# Minibinder variants against a bacterial uracil-DNA glycosylase

The starting design is a 68-residue minibinder that lays a helix and a strand against a bacterial uracil-DNA glycosylase.

Target sequence: MTTPLTWHDVLADEKQQPYFLNTLKTVAEERQSGITIYPPQKDVFNAFRFTELGDVKVVILGQDPYHGPGQAHGLAFSVRPGVAIPPSLLNMYKELEATIPGFTRPTHGYLESWARQGVLLLNTVLTVRAGQAHSHAQSGLGDLYR

Starting design: QNANGEKVLRVTVLIGDRLDFEFVIYLDSIEVGDPEYYKEVGRVAKAKNREYMDRGYNPTVIVELPPQ

Structure prediction before any mutation:
């Protein structure tokens, strides 16, 4: 009876909640109306794909995704290779340097390796309108993370 | 976990990307792997996030789970 839990196991009930369904509907309507919303729809749930529930060792919870073009890709704080390290991630790196002996600050901000090692990189709000920080802050997706 | 081997959630809050605070939340009697364990972790993270948001901050909450 005690099989390893997955995101599917724990999110099934939450995905049926009105607040979640209404949030998804609102985001879909905004994209359809021509509003640019980050991250791209296909990336919105990357944190769950890269870090399975049973593998989670650390949770990092940020607010809404980066709102600039090319920044957000579904892992909080992470930017793809070649993208400049944003200030929020740089500050996180500085904290890690100060607190973990032997930590070497990366020269890039792509955190896939963290996610594969058990770092769950979540935003409390999974989407944001381009250039409009906190534009989806009342989505309620935070409850989805349990 | 801490250096004493106690099962704790270590919570770090970064405010405005310029400041961090560290909190330790003691896990009492909840076992790793129990579904309620993951719910408690989520509750702790959300509670700290909400606490600082209600005070007008824009926090980043980091929760370290004890080893399995």
């Amino acid at each position: 009876m005690t099989t390893p839990l997955t995101w599917h196991d724990v999110l099934a009930d939450e995905k049926q909640q009105p607040y979640f369904l209404n949030t998804l509907k609102t985001v879909a309507e905004e994209r359809q109306s021509g509003i640019t919303i980050y991250p791209p729809q296909k990336d919105v749930f990357n944190a769950f794909r890269f870090t399975e529930l049973g593998d989670v060792k650390v949770v990092i919870l940020g607010q809404d995704p980066y709102h600039g073009p090319g920044q957000a890709h579904g892992l909080a704080f992470s930017v793809r290779p070649g993208v400049a390290i944003p200030p929020s991630l740089l500050n996180m790196y500085k904290e890690l340097e100060a607190t973990i002996p032997g930590f070497t600050r990366p020269t890039h901000g792509y955190l896939e390796s963290w996610a594969r090692q058990g770092v769950l990189l979540l935003n409390t709000v999974l989407t944001v309108r381009a250039g409009q920080a906190h534009s989806h802050a009342q989505s309620g997706l935070g409850d989805l993370y349990r | 976990q801490n250096a004493n081997g106690e099962k704790v959630l270590r919570v770090t809050v970064l405010i405005g990307d310029r400041l961090d605070f560290e909190f330790v939340i003691y896990l009492d009697s909840i076992e790793v792997g129990d579904p309620e364990y993951y719910k408690e972790v989520g509750r702790v993270a959300k509670a700290k996030n909400r606490e600082y948001m209600d005070r007008g901050y824009n926090p980043t909450v980091i929760v370290e789970l004890p080893p399995q």

Binder strand 3 pairs with the target through backbone hydrogen bonds, from V61 to target L61 and from V63 to target V59. Helix 1 reaches from target L5 and L53 to target Q63, D143 and R146. All structures here are predicted, and the binding labels are computed from their interfaces rather than measured. Each variant edits the incumbent, the best design so far.

## 1. Y38M/M53Y

In helix 1, Y38 rests against target L5 and L53, and M53 against target Q63. Predicted binding is about unchanged, so the starting design remains the incumbent. M38 keeps target L53 and trades target L5 for V56, while Y53 still meets target Q63. Position 38 apparently accepts another sizeable hydrophobic side chain.

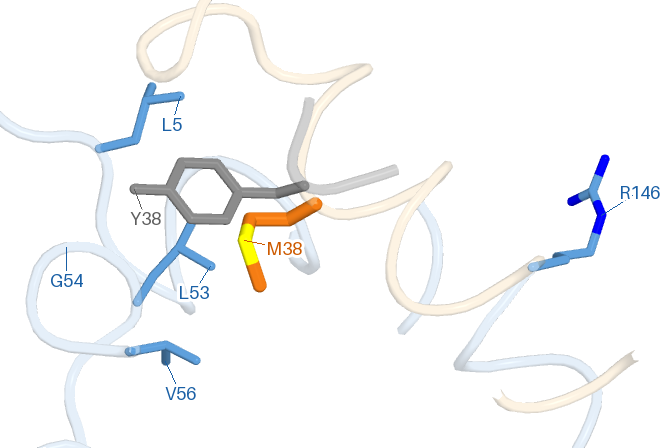
Y38M near target L5, L53 and V56, with the old side chain gray, the new one orange and target residues blue. Throughout, dashed lines are the polar contacts of just the one model drawn; the text goes by what most predictions agree on, which may be fewer bonds.

## 2. D20S/Y38S/K39W/A45D

D20 in strand 2 sits by the like-charged target E95. In the helix, Y38 covers target L5 and L53, while K39 and A45 graze target R146 and L61, respectively. The variant is a poorer predicted binder and cannot be placed reliably. Losing the ring or putting a charge beside leucine may outweigh any relief of repulsion.

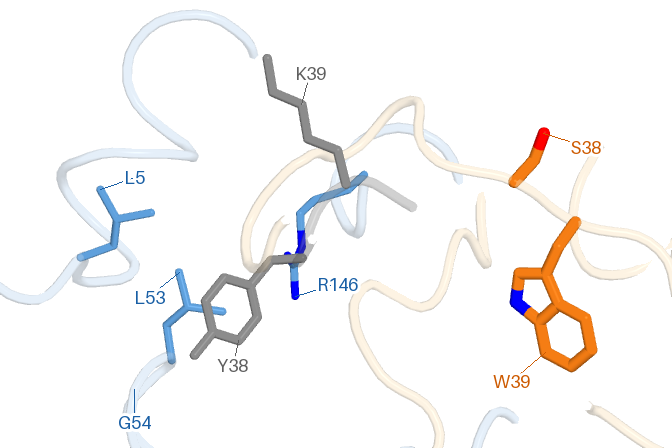
Y38S and K39W laid onto the incumbent's pose, near target L5, L53 and R146.

## 3. L14F/K46E/N49H/P59D

L14 in strand 1 contacts target M92, and helix residue K46 forms a salt bridge with target D143. N49 and the loop backbone at P59 hydrogen-bond to target Q63. The result is a predicted loss, with no dependable pose. Glutamate facing target D143 could repel it, although that edit is not isolated.

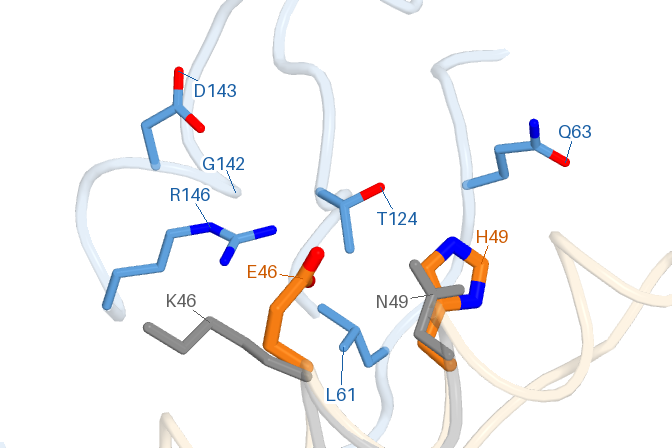
K46E and N49H with target L61, Q63, D143 and R146.

## 4. P35D/K39I

Early in the helix, P35 leans on target L5, and K39 brushes target R146. These edits are predicted to destabilize the complex. No trustworthy contacts emerge to explain why.

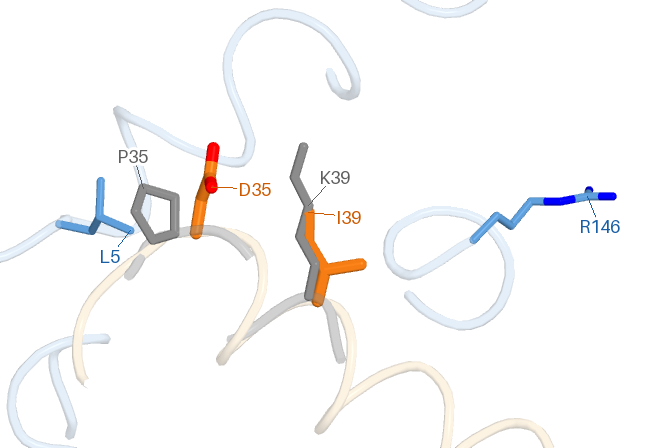
P35D and K39I with target L5 and R146.

## 5. K39T/L65M

K39 is peripheral, whereas L65, in the loop after strand 3, nestles against target V56 and K57 and shares a backbone hydrogen bond with the latter. A poorer predicted binder results, its placement uncertain. Methionine may fit less snugly than leucine, or threonine may suit the helix poorly.

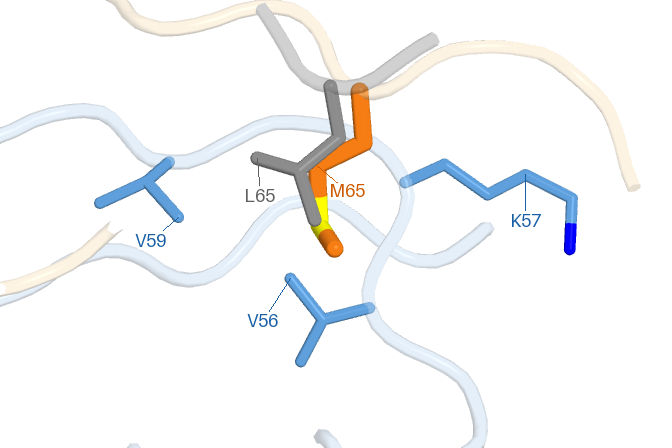
L65M beside target V56, K57 and V59.

## 6. D17N/A45L/E64V/L65E

Loop residue D17 lightly touches target N91, as A45 does target L61 and E64, in strand 3, does target K57 and V58. L65 lies against target V56 and K57. The set brings a predicted loss and leaves the pose unresolved. One plausible cost is replacing the nonpolar contact at position 65 with a charge.

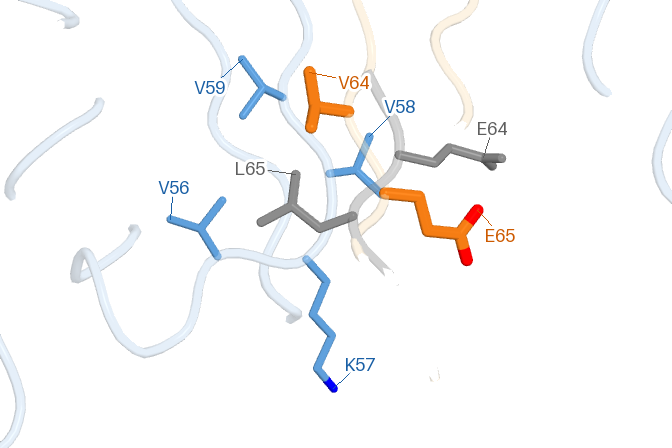
L65E and E64V laid onto the incumbent's pose, beside target V56, K57 and V58.

## 7. P35Q/K46F

P35 contacts target L5, while K46 pairs with target D143 and lies along target R146. This variant is a better predicted binder and becomes the incumbent. Q35 meets target V10, and F46 settles among target L61, L122, T124, L141, G142 and Y145. Binder D17 also gains a salt bridge to target K94. Burying a ring in this largely nonpolar pocket probably outweighs the lost ion pair, though the two edits are not separated.

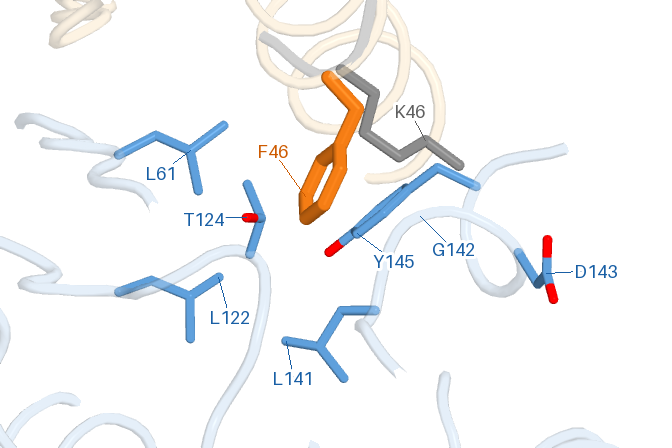
K46F among target L61, L122, T124, L141, D143 and Y145.

## 8. A45F/F46I

A45 skims target L61, next to the pocket that F46 occupies. The predicted loss is large, and the binder has no reliable placement. Isoleucine may underfill the pocket, and a ring at position 45 may crowd the interface.

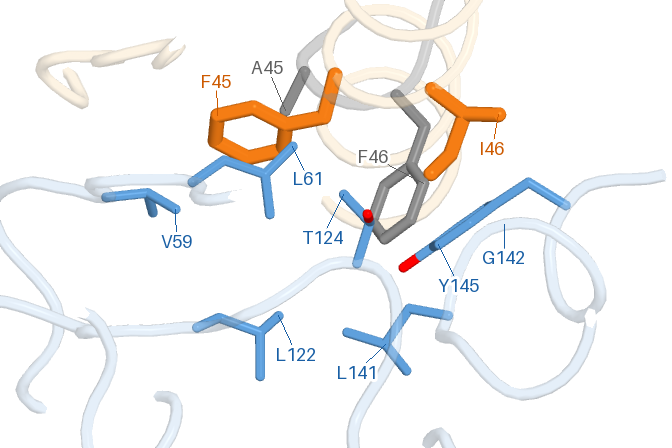
F46I and A45F near target V59, L61, L122 and Y145.

## 9. R18L/L65Y

R18 in strand 2 makes marginal contact with target E95, and L65 adjoins target V56 and K57. The variant is a far poorer predicted binder. Without a credible pose the cause is open: tyrosine may be too bulky, or arginine's charge may matter near target E95.

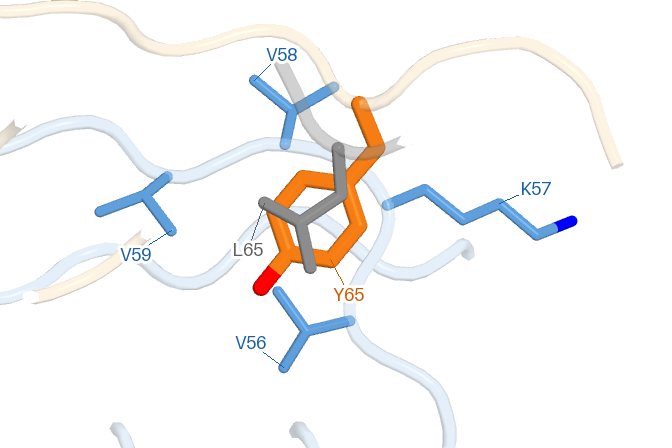
L65Y beside target V56, K57, V58 and V59.

## 10. R18N/Y38E

R18 borders target E95, and Y38 shields target L5 and L53. Together the edits are predicted to destabilize the complex greatly. The new contacts are uncertain, but glutamate, like serine earlier, seems a poor partner for leucines.

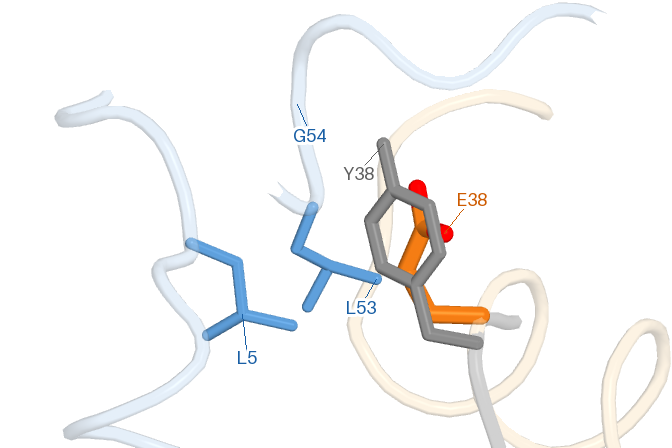
Y38E near target L5, L53 and G54.

## 11. Q35K/G42L

Q35 touches target V10, while G42, in mid-helix, scarcely reaches target Y145. A large predicted gain makes this the incumbent. K35 lies against target D9, and L42 against target W7 and Y145. Binder Y38 adds a hydrogen bond to the backbone of target G54, and K39 meets target V10. Meanwhile D17 loses its salt bridge, and F46 loses target G142 and Y145. Leucine plausibly fills empty space and steadies the helix, while lysine complements an acidic neighbor; either or both could be responsible.

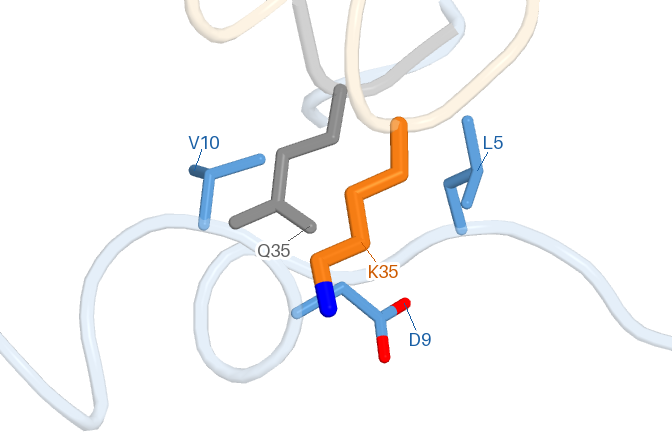
Q35K with target L5, D9 and V10.

## 12. L42V/V61W

L42 engages target W7 and Y145, and V61 both touches target L61 and pairs with its backbone. The outcome is a large predicted loss, without a clear pose. The shorter valine may miss the aromatic rings, or tryptophan may disrupt strand pairing.

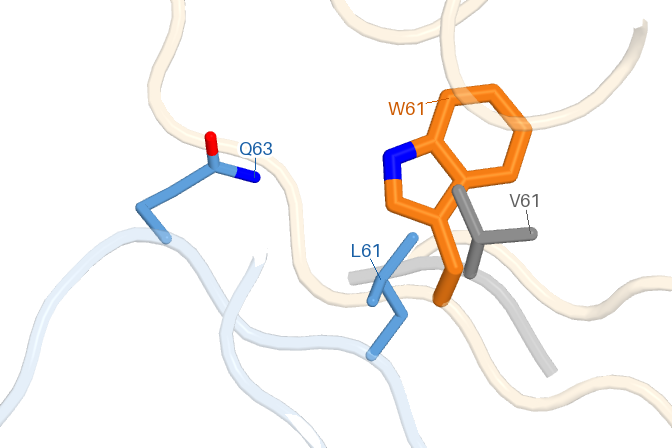
V61W beside target L61 and Q63.

## 13. R50K/M53R

Helix residue R50 hydrogen-bonds to the backbone of target G142 and L144, close to the like-charged target R146. M53 contacts target Q63. Predicted binding holds about level, and the incumbent stays. K50 makes no steady contact, while R53 hydrogen-bonds to target Q63, and contacts shift around binder Y38, L42 and F46. Gains and losses may cancel.

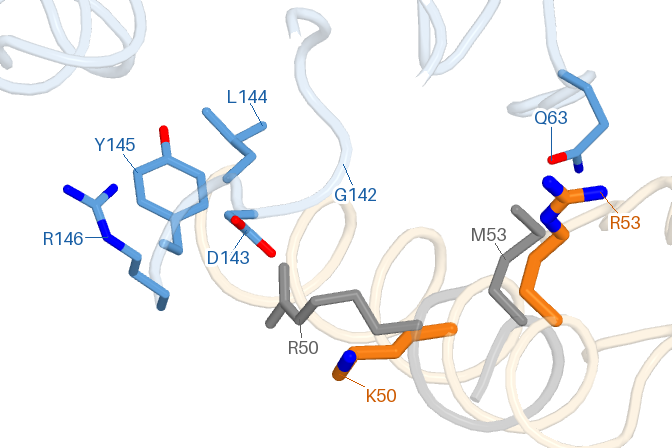
R50K and M53R with target Q63, G142, L144 and R146.

## 14. D17G/L19K/D34S/K35R

D17 rests on target N91, and L19 in strand 2 has no consistent partner. Loop residue D34 grazes target L5, and K35 meets target D9. The edits are predicted to stabilize the complex, and all are carried forward. R35 stays on target D9, while G17, K19 and S34 make only glancing contacts. Binder D20 no longer sits close to target E95, although Y38 loses its hydrogen bond and M53 its contact with target Q63. A more positive surface may suit target D9 and E95, but no single edit can be credited.

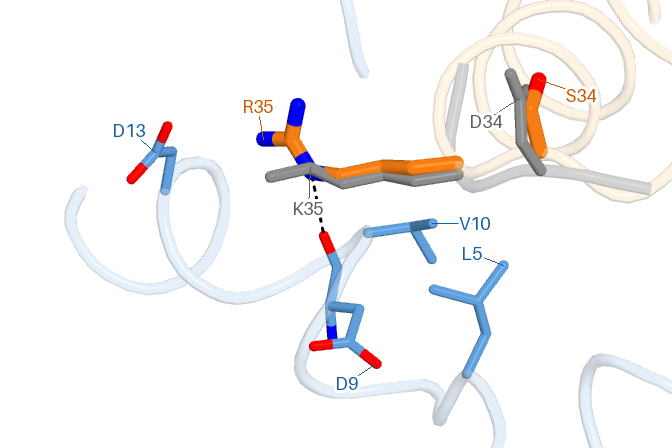
K35R and D34S near target L5, D9, V10 and D13.

## 15. L14A/N58H

L14 now only brushes target E95, and loop residue N58 lies against target Q63. There is no clear predicted gain or loss, so neither edit is kept. A14 has no steady contact, H58 only skims target Q63, and binder V61 gains packing with target L61. Both edited positions seem peripheral.

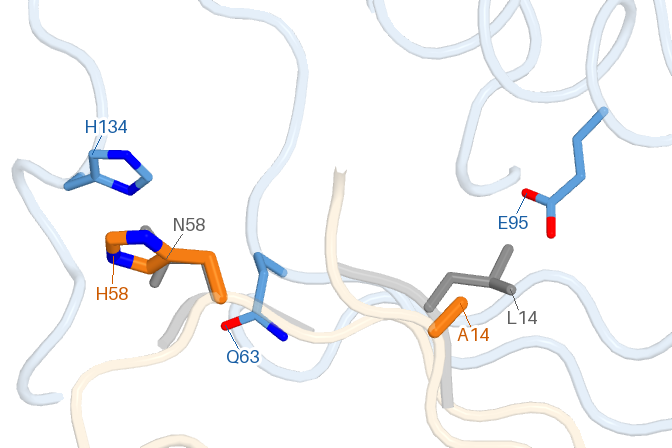
N58H and L14A with target Q63, E95 and H134.

## 16. N49H/V63S

N49 touches target L61 and hydrogen-bonds to target Q63, while V63 pairs with target V59. The variant is a comparable predicted binder, leaving the incumbent in place. H49 contacts target L61, G62, Q63 and T124 and bonds to the backbone of target G62. Binder N58 replaces P59 as a hydrogen-bond partner of target Q63. S63 preserves the strand pairing, presumably because that bond uses only backbone atoms.

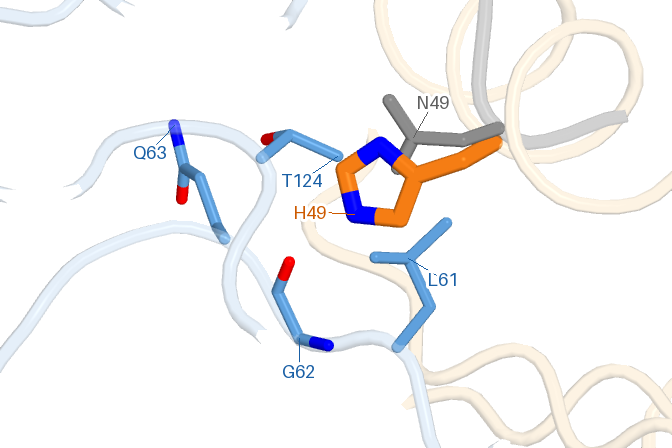
N49H among target L61, G62, Q63 and T124.

## What this target wants from a binder

Variant 14 is the best overall and a far better predicted binder than the start, from which it differs by D17G/L19K/D34S/P35R/G42L/K46F.

Final design: QNANGEKVLRVTVLIGGRKDFEFVIYLDSIEVGSREYYKEVLRVAFAKNREYMDRGYNPTVIVELPPQ

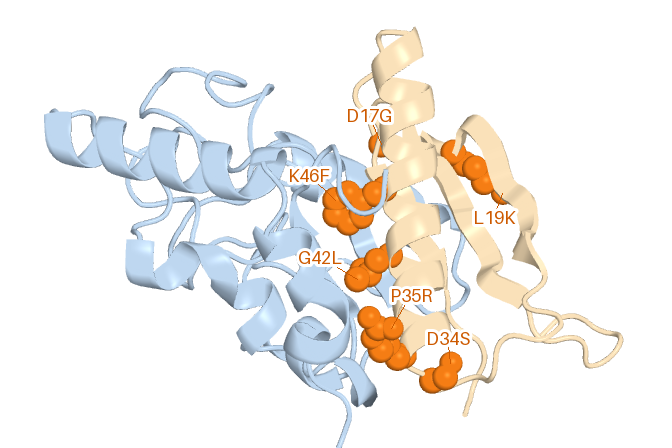
The final complex, with the target pale blue, the binder pale orange and side chains that differ from the start as orange spheres.

The predictions favor a hydrophobic helix face beside a paired strand. On the binder's helix, that means an aromatic ring at 46 for the pocket around target L61, L122 and L141, leucine at 42 for target W7 and Y145, and tyrosine or methionine at 38 for target L53. Binder V61, V63 and L65 supply backbone bonds, with T60 and I62 against target F77 and I60. At the rim, the favored designs have lysine or arginine at 35 by target D9, less negative charge near target E95, and hydrogen bonds to target Q63.

The predictions disfavor variants with serine or glutamate at 38, acidic residues at 35 or 46, valine at 42, isoleucine at 46 or tryptophan at 61, as well as every tested replacement of K39, A45 or L65. Because edits always came in groups, each of these preferences remains an inference.